Side-chain changes in a nanobody against a DUF4258 protein

The target is a bacterial DUF4258 domain-containing protein: MPILERIRYAVREQDYRISAHANEEMSEDYLTSEDVEKILLSGQIKKRFSRDPRGTRYEIAGKSTDGRRANVVCRFLPSQVLSIITAFVEEKDRE

The starting nanobody, numbered sequentially rather than by an antibody scheme: QVQLQESGGGLVQAGGSLRLSCAASGSISTFDYAGWYRQAPGKQREFVAISLFRSTTYAGSVKGRFTISRDNAKNTVYLQMNSLEPEDTAVYYCNVNVEGVEYWGQGTQVTVSA

Modelled complex:
Amino acid sequence: MPILERIRYAVREQDYRISAHANEEMSEDYLTSEDVEKILLSGQIKKRFSRDPRGTRYEIAGKSTDGRRANVVCRFLPSQVLSIITAFVEEKDRE
Amino acid sequence: QVQLQESGGGLVQAGGSLRLSCAASGSISTFDYAGWYRQAPGKQREFVAISLFRSTTYAGSVKGRFTISRDNAKNTVYLQMNSLEPEDTAVYYCNVNVEGVEYWGQGTQVTVSA
Repeated sequence: MPILERIRYAVREQDYRISAHANEEMSEDYLTSEDVEKILLSGQIKKRFSRDPRGTRYEIAGKSTDGRRANVVCRFLPSQVLSIITAFVEEKDRE
Repeated sequence: QVQLQESGGGLVQAGGSLRLSCAASGSISTFDYAGWYRQAPGKQREFVAISLFRSTTYAGSVKGRFTISRDNAKNTVYLQMNSLEPEDTAVYYCNVNVEGVEYWGQGTQVTVSA
């Protein structure tokens, strides 16, 4: 299964969790869990960080519900649960 | 591949109700998400409502008045609009995502007279 399809499957099954750090970043940018889901379901992999000893991180670029360009960084935990590490609005779309 | 057919728009007096429908046809599986956006003349398109698998969310200006719903058997998303105000006047666009591919409807006009 391509990794983006695996990420989207985790979203469809609600088999993901949002880290405390991601919640803080999301609050600062007025992003909700619904925005994270939309970005993952419709976005594209922008970067892969495969040298992280905690596992490969994927940066997915998409749009929030209100049309701002935003990114979600995630990884699969050993449990196979998708962990949302951070989410943030691109600098020029931040208010 | 996927074709969207919007319906239900029209002219209504303030305080009235309309129900918008967006039916998808073609090579289709269930929506990953389905939602509604609107654009008034001279303004940017704005978010109205979105339905995901287990949650819905609304723009603050329509919360409590509008309800989004889905009929997965018919691949149709609805927007029930109650207590309409002149400020709700806009072209309403259906937006759906099917297997990672995003589709937009052509829009249906809603006009709310004072």

All structures and changes in binding described here are predictions, not measurements.

The first variant is F53L, in the binder's CDR2, where the phenylalanine rests against R12 on a target helix. Predicted binding is essentially unchanged, and the starting design remains the current lead. Leucine keeps R12 and also reaches the target's V11 and L41. An aromatic ring seems unnecessary here, and touching more residues is not in itself an improvement.

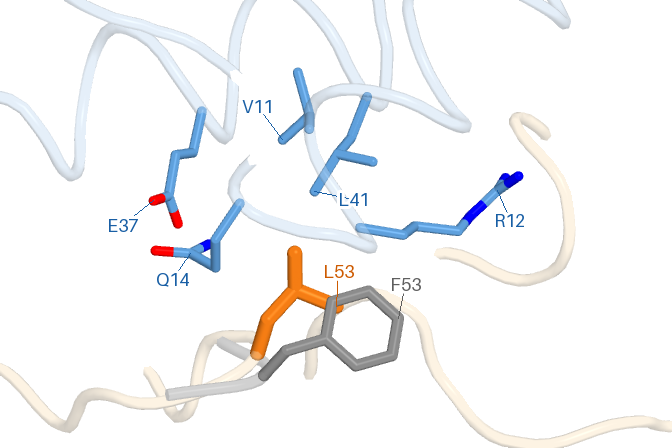
F53L, with the old side chain in gray, the new one in orange, and target residues V11, R12, Q14, E37 and L41 in blue. Only one of the repeated predictions is pictured each time, with dashes for its possible hydrogen bonds; a bond that most other predictions lack is treated as absent in the text.

Next door, R54W replaces an arginine that lies against Q14 in a target loop. The result is a large predicted loss. The variant has no reliable placement on the target, so its contacts cannot be read. A rigid indole may be a poor substitute for a flexible, charged chain beside this polar loop.

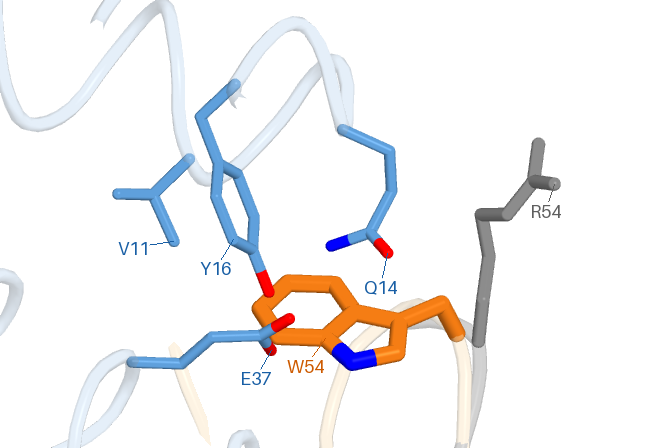
R54W laid onto the earlier design's pose, near target V11, Q14, Y16 and E37.

N97L alters a CDR3 asparagine that only grazes the target's L41 and S42. Predicted binding is much weaker, and again no dependable complex emerges. Leucine might look like a natural partner for L41, but the site may lack room for it, or the change may disturb the shape of CDR3.

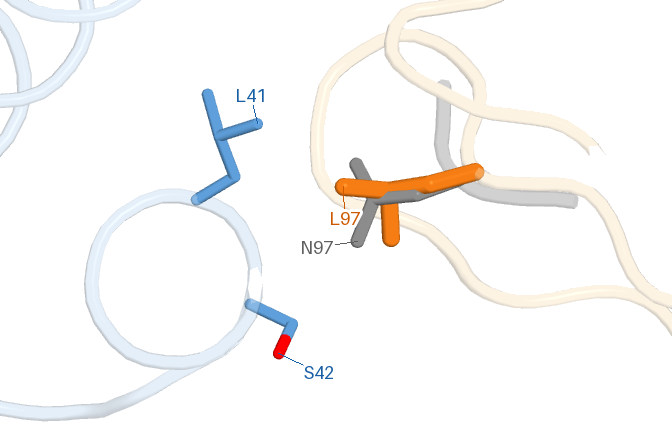
N97L beside target L41 and S42.

F53V returns to the phenylalanine that meets the target's R12. This variant is expected to be a stronger binder and becomes the current lead. Valine still touches R12, so the contacts do not explain the gain. Its compact, beta-branched side chain may let CDR2 settle more comfortably than phenylalanine or leucine does.

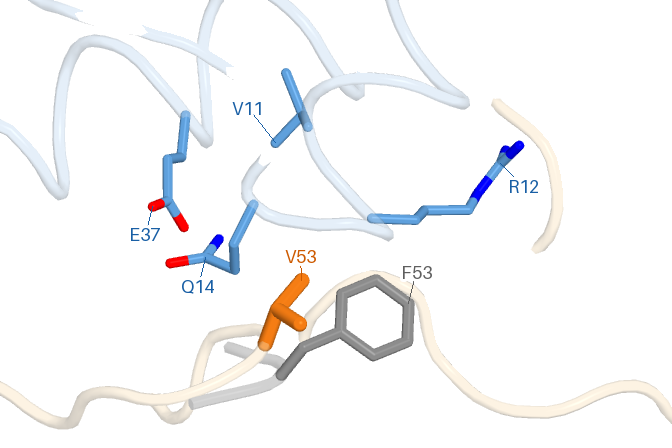
F53V among target V11, R12, Q14 and E37.

In CDR1, D32I replaces an aspartate that forms a salt bridge with the target's R12 and lies against its L41. Predicted binding falls sharply, with no trustworthy pose. Isoleucine could suit L41 but cannot pair with arginine, which suggests that the negative charge matters here.

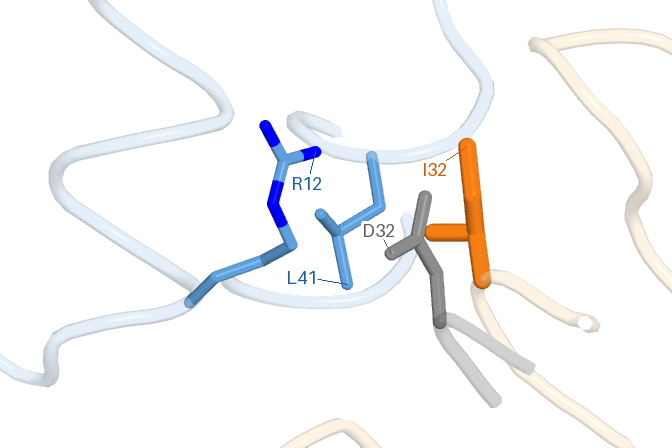
D32I next to target R12 and L41.

V53Y+N97K changes both the valine touching the target's R12 and the asparagine at the fringe of its L41 and S42. The pair brings a large predicted loss and leaves the binding geometry uncertain. Both new side chains are larger, and crowding is plausible at either site, but their effects cannot be separated.

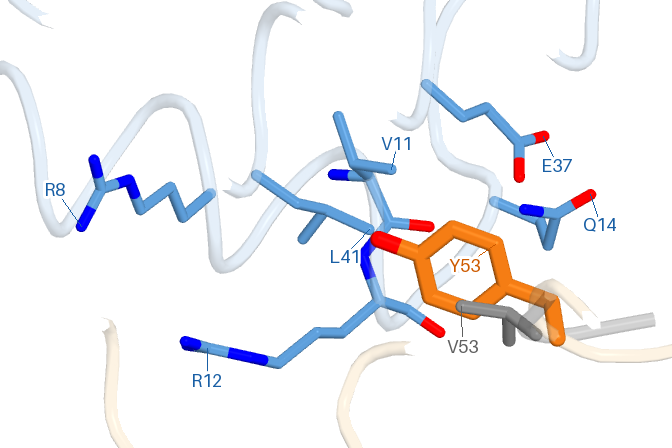
V53Y laid onto the earlier design's pose, with target R8, V11, R12, Q14, E37 and L41.

L52I rearranges the branching of a CDR2 leucine that contacts the target's E34. Predicted binding is stronger, and this becomes the current lead, carrying V53 and I52. The isoleucine touches E34, E37, K38 and L41 along a target helix. Its shape probably fits better against L41 and the hydrocarbon stems of the charged residues, which offer nonpolar surface despite their polar tips.

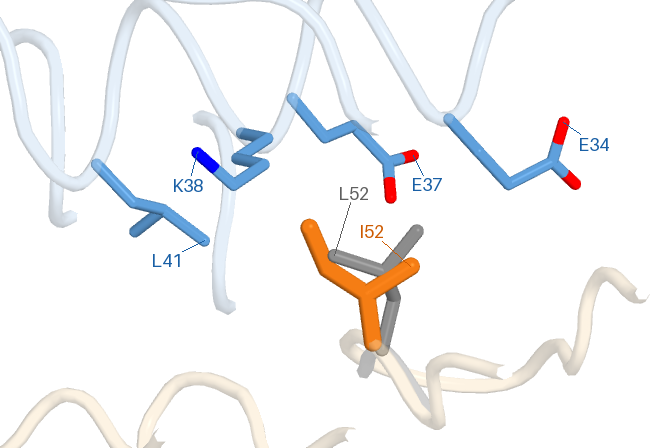
L52I against target E34, E37, K38 and L41.

Y33R replaces the CDR1 tyrosine that lies across the target's K38, L41 and S42. The variant is expected to be a far weaker binder, and it finds no convincing position on the target. The likely costs are the loss of a broad ring over this patch and the arrival of a positive charge near K38.

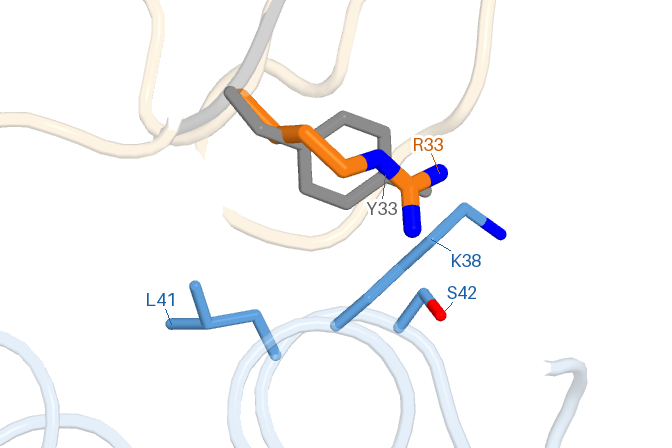
Y33R laid onto the earlier design's pose, facing target K38, L41 and S42.

I52L+N97L restores leucine where isoleucine meets the target's E34, E37, K38 and L41, and replaces the asparagine skimming its L41 and S42. Predicted binding is much weaker, without a credible pose. Each change has already been unfavorable alone, and N97L could well account for a drop of this size.

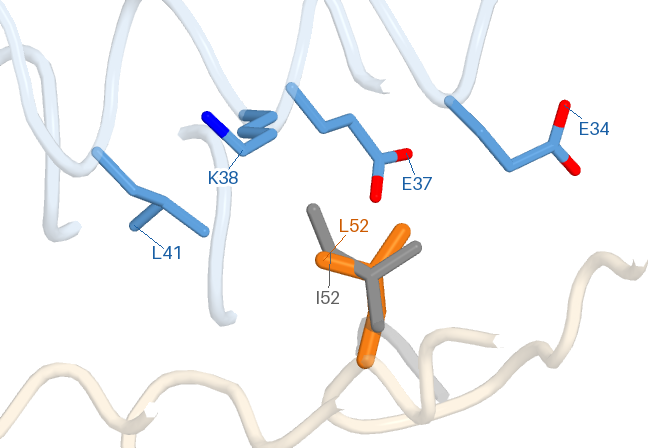
I52L beside target E34, E37, K38 and L41.

G100Y adds a ring in CDR3, where glycine makes only glancing contact with the target's R8 and L41. A large predicted loss follows, even though the tyrosine lies against R8, R12 and L41. The contacts do not account for this. Glycine may permit a backbone turn or a close approach that a side chain hinders.

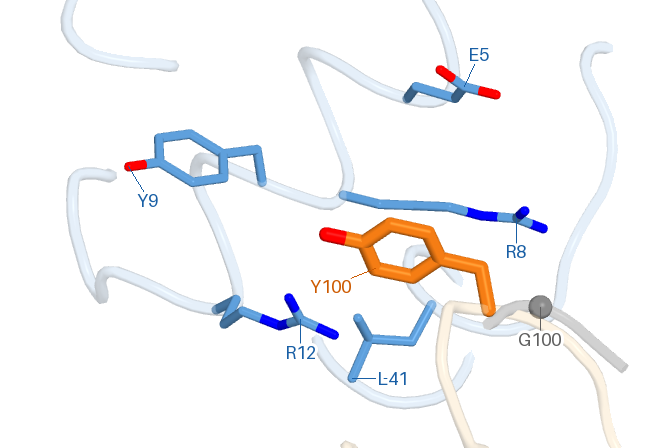
G100Y among target E5, R8, Y9, R12 and L41.

I52D puts a carboxylate in place of the isoleucine that meets the target's E34, E37, K38 and L41. Predicted binding is far weaker, and the complex cannot be placed with confidence. Aspartate might pair with K38, but it gives up nonpolar surface and would probably be repelled by the neighboring glutamates.

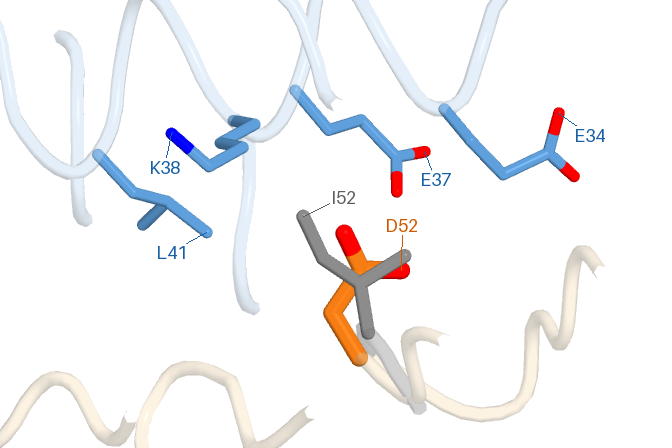
I52D laid onto the earlier design's pose, near target E34, E37, K38 and L41.

Y33N+R54Y exchanges the tyrosine covering the target's K38, L41 and S42, along with the arginine beside its Q14. This is expected to be a much weaker binder, with no settled pose. Both positions have already fared badly when changed singly, so either the missing ring at 33 or the added ring at 54 could be responsible.

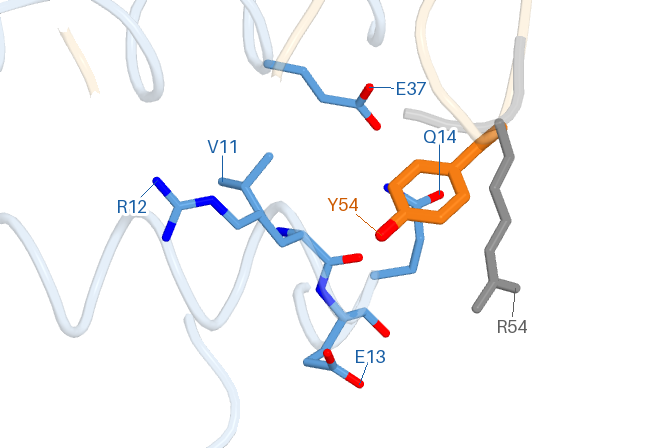
R54Y laid onto the earlier design's pose, with target V11, R12, E13, Q14 and E37.

V53P changes the valine that, in the current lead, touches the target's Q14 and E37. The outcome is a predicted loss. Proline contacts R12 and L41 instead, and its neighbors shift. The binder's R54 gains a hydrogen bond to target S33 and a backbone hydrogen bond with E37, and its T57 reaches E34. Meanwhile, the binder's I52 loses L41 and its S55 no longer nestles against E34. Proline's constrained backbone probably reshapes CDR2 at a cost the new bonds do not repay.

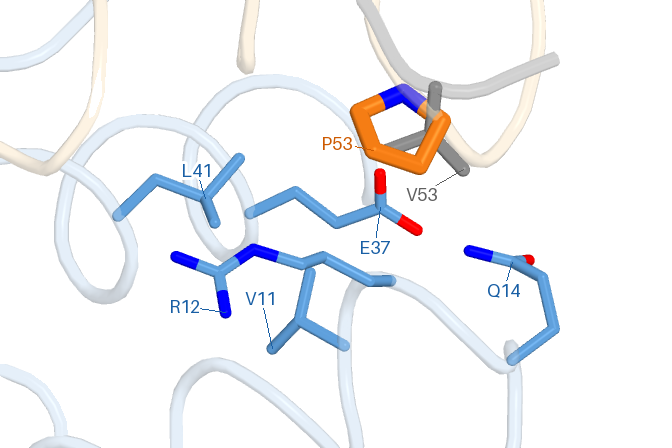
V53P among target V11, R12, Q14, E37 and L41.

S55Y+N97F puts rings in place of the CDR2 serine, which hydrogen-bonds to the target's E34, and the asparagine that brushes its L41 and S42. Predicted binding drops steeply, and no reliable arrangement is found. Tyrosine is unlikely to reproduce serine's short-range bond, and phenylalanine may crowd position 97, though neither change is tested alone.

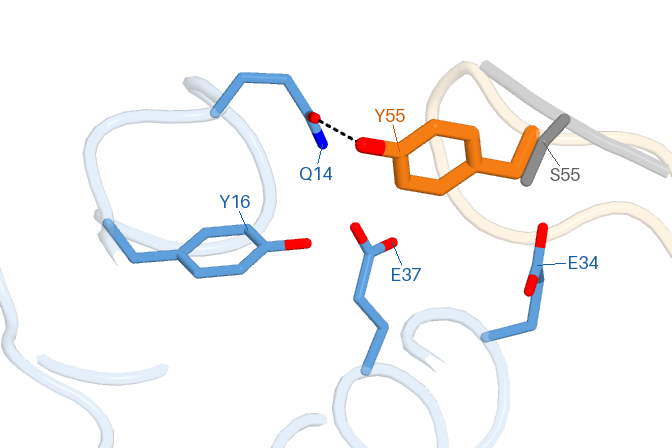
S55Y near target Q14, Y16, E34 and E37.

R54H+S55N changes the arginine against the target's Q14 and the serine bonded to its E34. Predicted binding is weaker. Histidine makes no consistent target contact, asparagine touches E34 without the hydrogen bond, and the binder's I52 loses L41. The pair appears to loosen the fit of CDR2, with each change's share unknown.

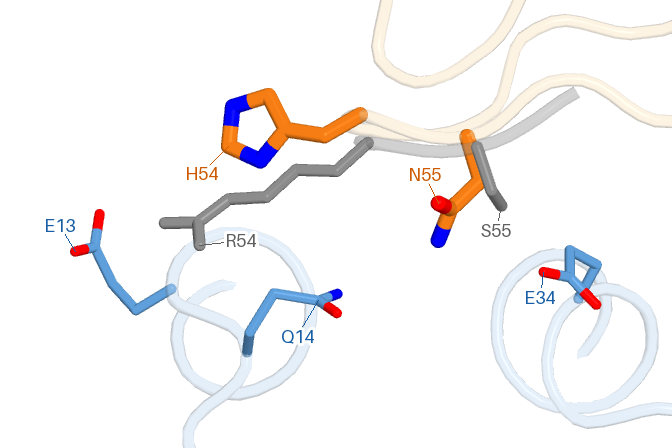
R54H+S55N beside target E13, Q14 and E34.

G100S gives a small polar side chain to the glycine that grazes the target's R8 and L41. It is expected to be a weaker binder, although serine forms a hydrogen bond to R8. The loss is milder than with tyrosine, consistent with a position that benefits from glycine's small size or backbone freedom.

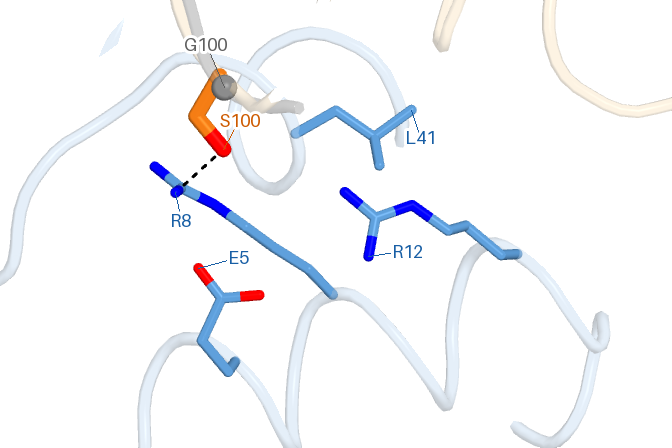
G100S with target E5, R8, R12 and L41.

Y33I+I50W replaces the tyrosine over the target's K38, L41 and S42 and the CDR2 isoleucine that touches its K38 and T65. Together they give a large predicted loss. I33 keeps K38 and L41 but misses S42. W50 retains its position's contacts and hydrogen-bonds to the T65 backbone, while the binder's E99 gains a backbone hydrogen bond with target R8. However, framework Y37 loses its own bond to the T65 backbone, framework F47 leaves T65, and the binder's I52 leaves E34. Tryptophan may be displacing its neighbors, but losing the tyrosine could matter as much.

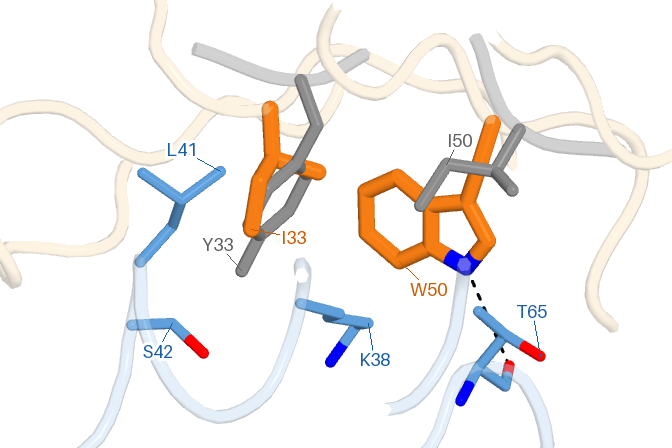
Y33I+I50W against target K38, L41, S42 and T65.

N97A+V101R shortens the asparagine at the edge of the target's L41 and S42 and replaces a CDR3 valine that has no persistent target contact. Predicted binding is stronger, and the variant becomes the current lead. A97 only brushes S42, and R101 has no regular partner on the target. The new contacts arise elsewhere in the binder: Y33 hydrogen-bonds to target S42, Y37 rests against T65, and E102 forms a salt bridge with K38. Alanine may make room for a closer fit, in keeping with the poor showing of larger residues at 97, or arginine may reposition CDR3. Neither can be credited alone.

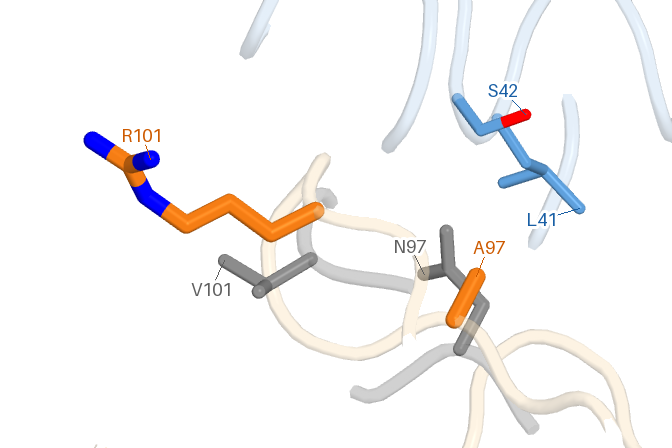
N97A+V101R, shown with target L41 and S42.

I52G+G100P removes the side chain lying on the target's E34, E37, K38 and L41, and stiffens the glycine that now lightly touches its R8, L41, S42 and Q44. Predicted binding is far weaker, with no dependable pose, so the current lead stands. Lost packing at 52 and lost flexibility at 100 are both plausible causes.

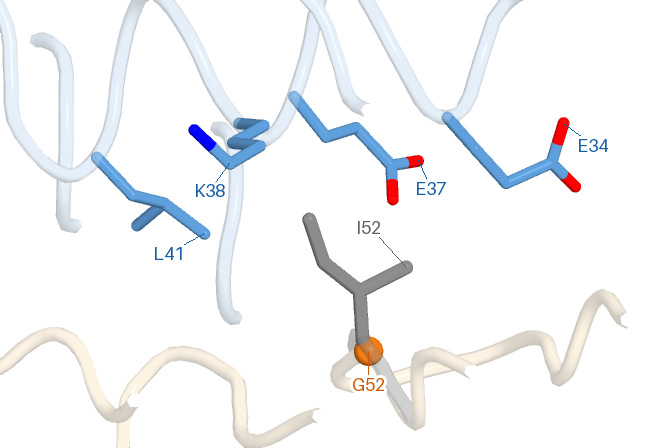
I52G laid onto the earlier design's pose, beside target E34, E37, K38 and L41.

The best design overall carries L52I+F53V+N97A+V101R. It is expected to be a much stronger binder than the starting nanobody, and its interface is modelled with confidence.

Its sequence is: QVQLQESGGGLVQAGGSLRLSCAASGSISTFDYAGWYRQAPGKQREFVAISIVRSTTYAGSVKGRFTISRDNAKNTVYLQMNSLEPEDTAVYYCNVAVEGREYWGQGTQVTVSA

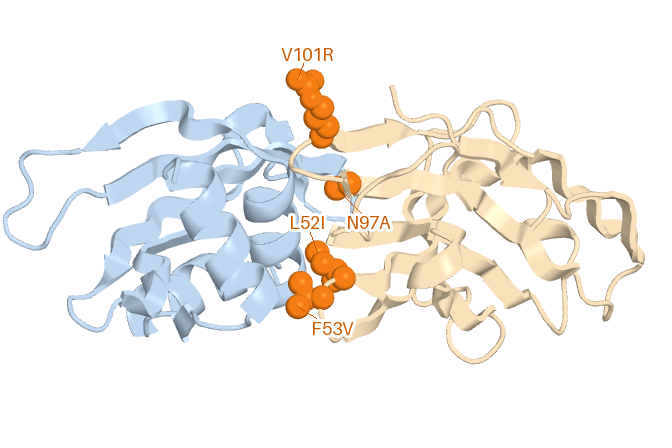
The final complex, with the target in pale blue, the binder in pale orange and the side chains that differ from the start as orange spheres.

Against this target, the predictions favor close nonpolar packing along the helix bearing E34, E37, K38, L41 and S42, supported by well-placed polar partners. On the binder, that means isoleucine at 52, and tyrosine at 33 to cover K38 and L41 and hydrogen-bond to S42. A compact valine at 53 suits the surface formed by the target's R12, Q14 and E37. The binder's Y37, F47 and I50 meet the target's loop at T65, though none was changed on its own.

Among the polar contacts, the predictions favor aspartate at binder position 32 for the target's R12, arginine at 54 beside Q14, and serine at 55 for E34. The binder's E102 adds a modelled salt bridge to K38. In CDR3, the favored choices are glycine at 100 and alanine at 97, the latter tested only together with R101.

The changes to avoid, by these predictions, are bulk at binder positions 97 and 100, aromatic rings at 54, proline at 53, a negative charge at 52, and removal of the aspartate at 32 or the tyrosine at 33. A new hydrogen bond or extra contact is a poor guide by itself, since several variants gain one and are still expected to bind more weakly.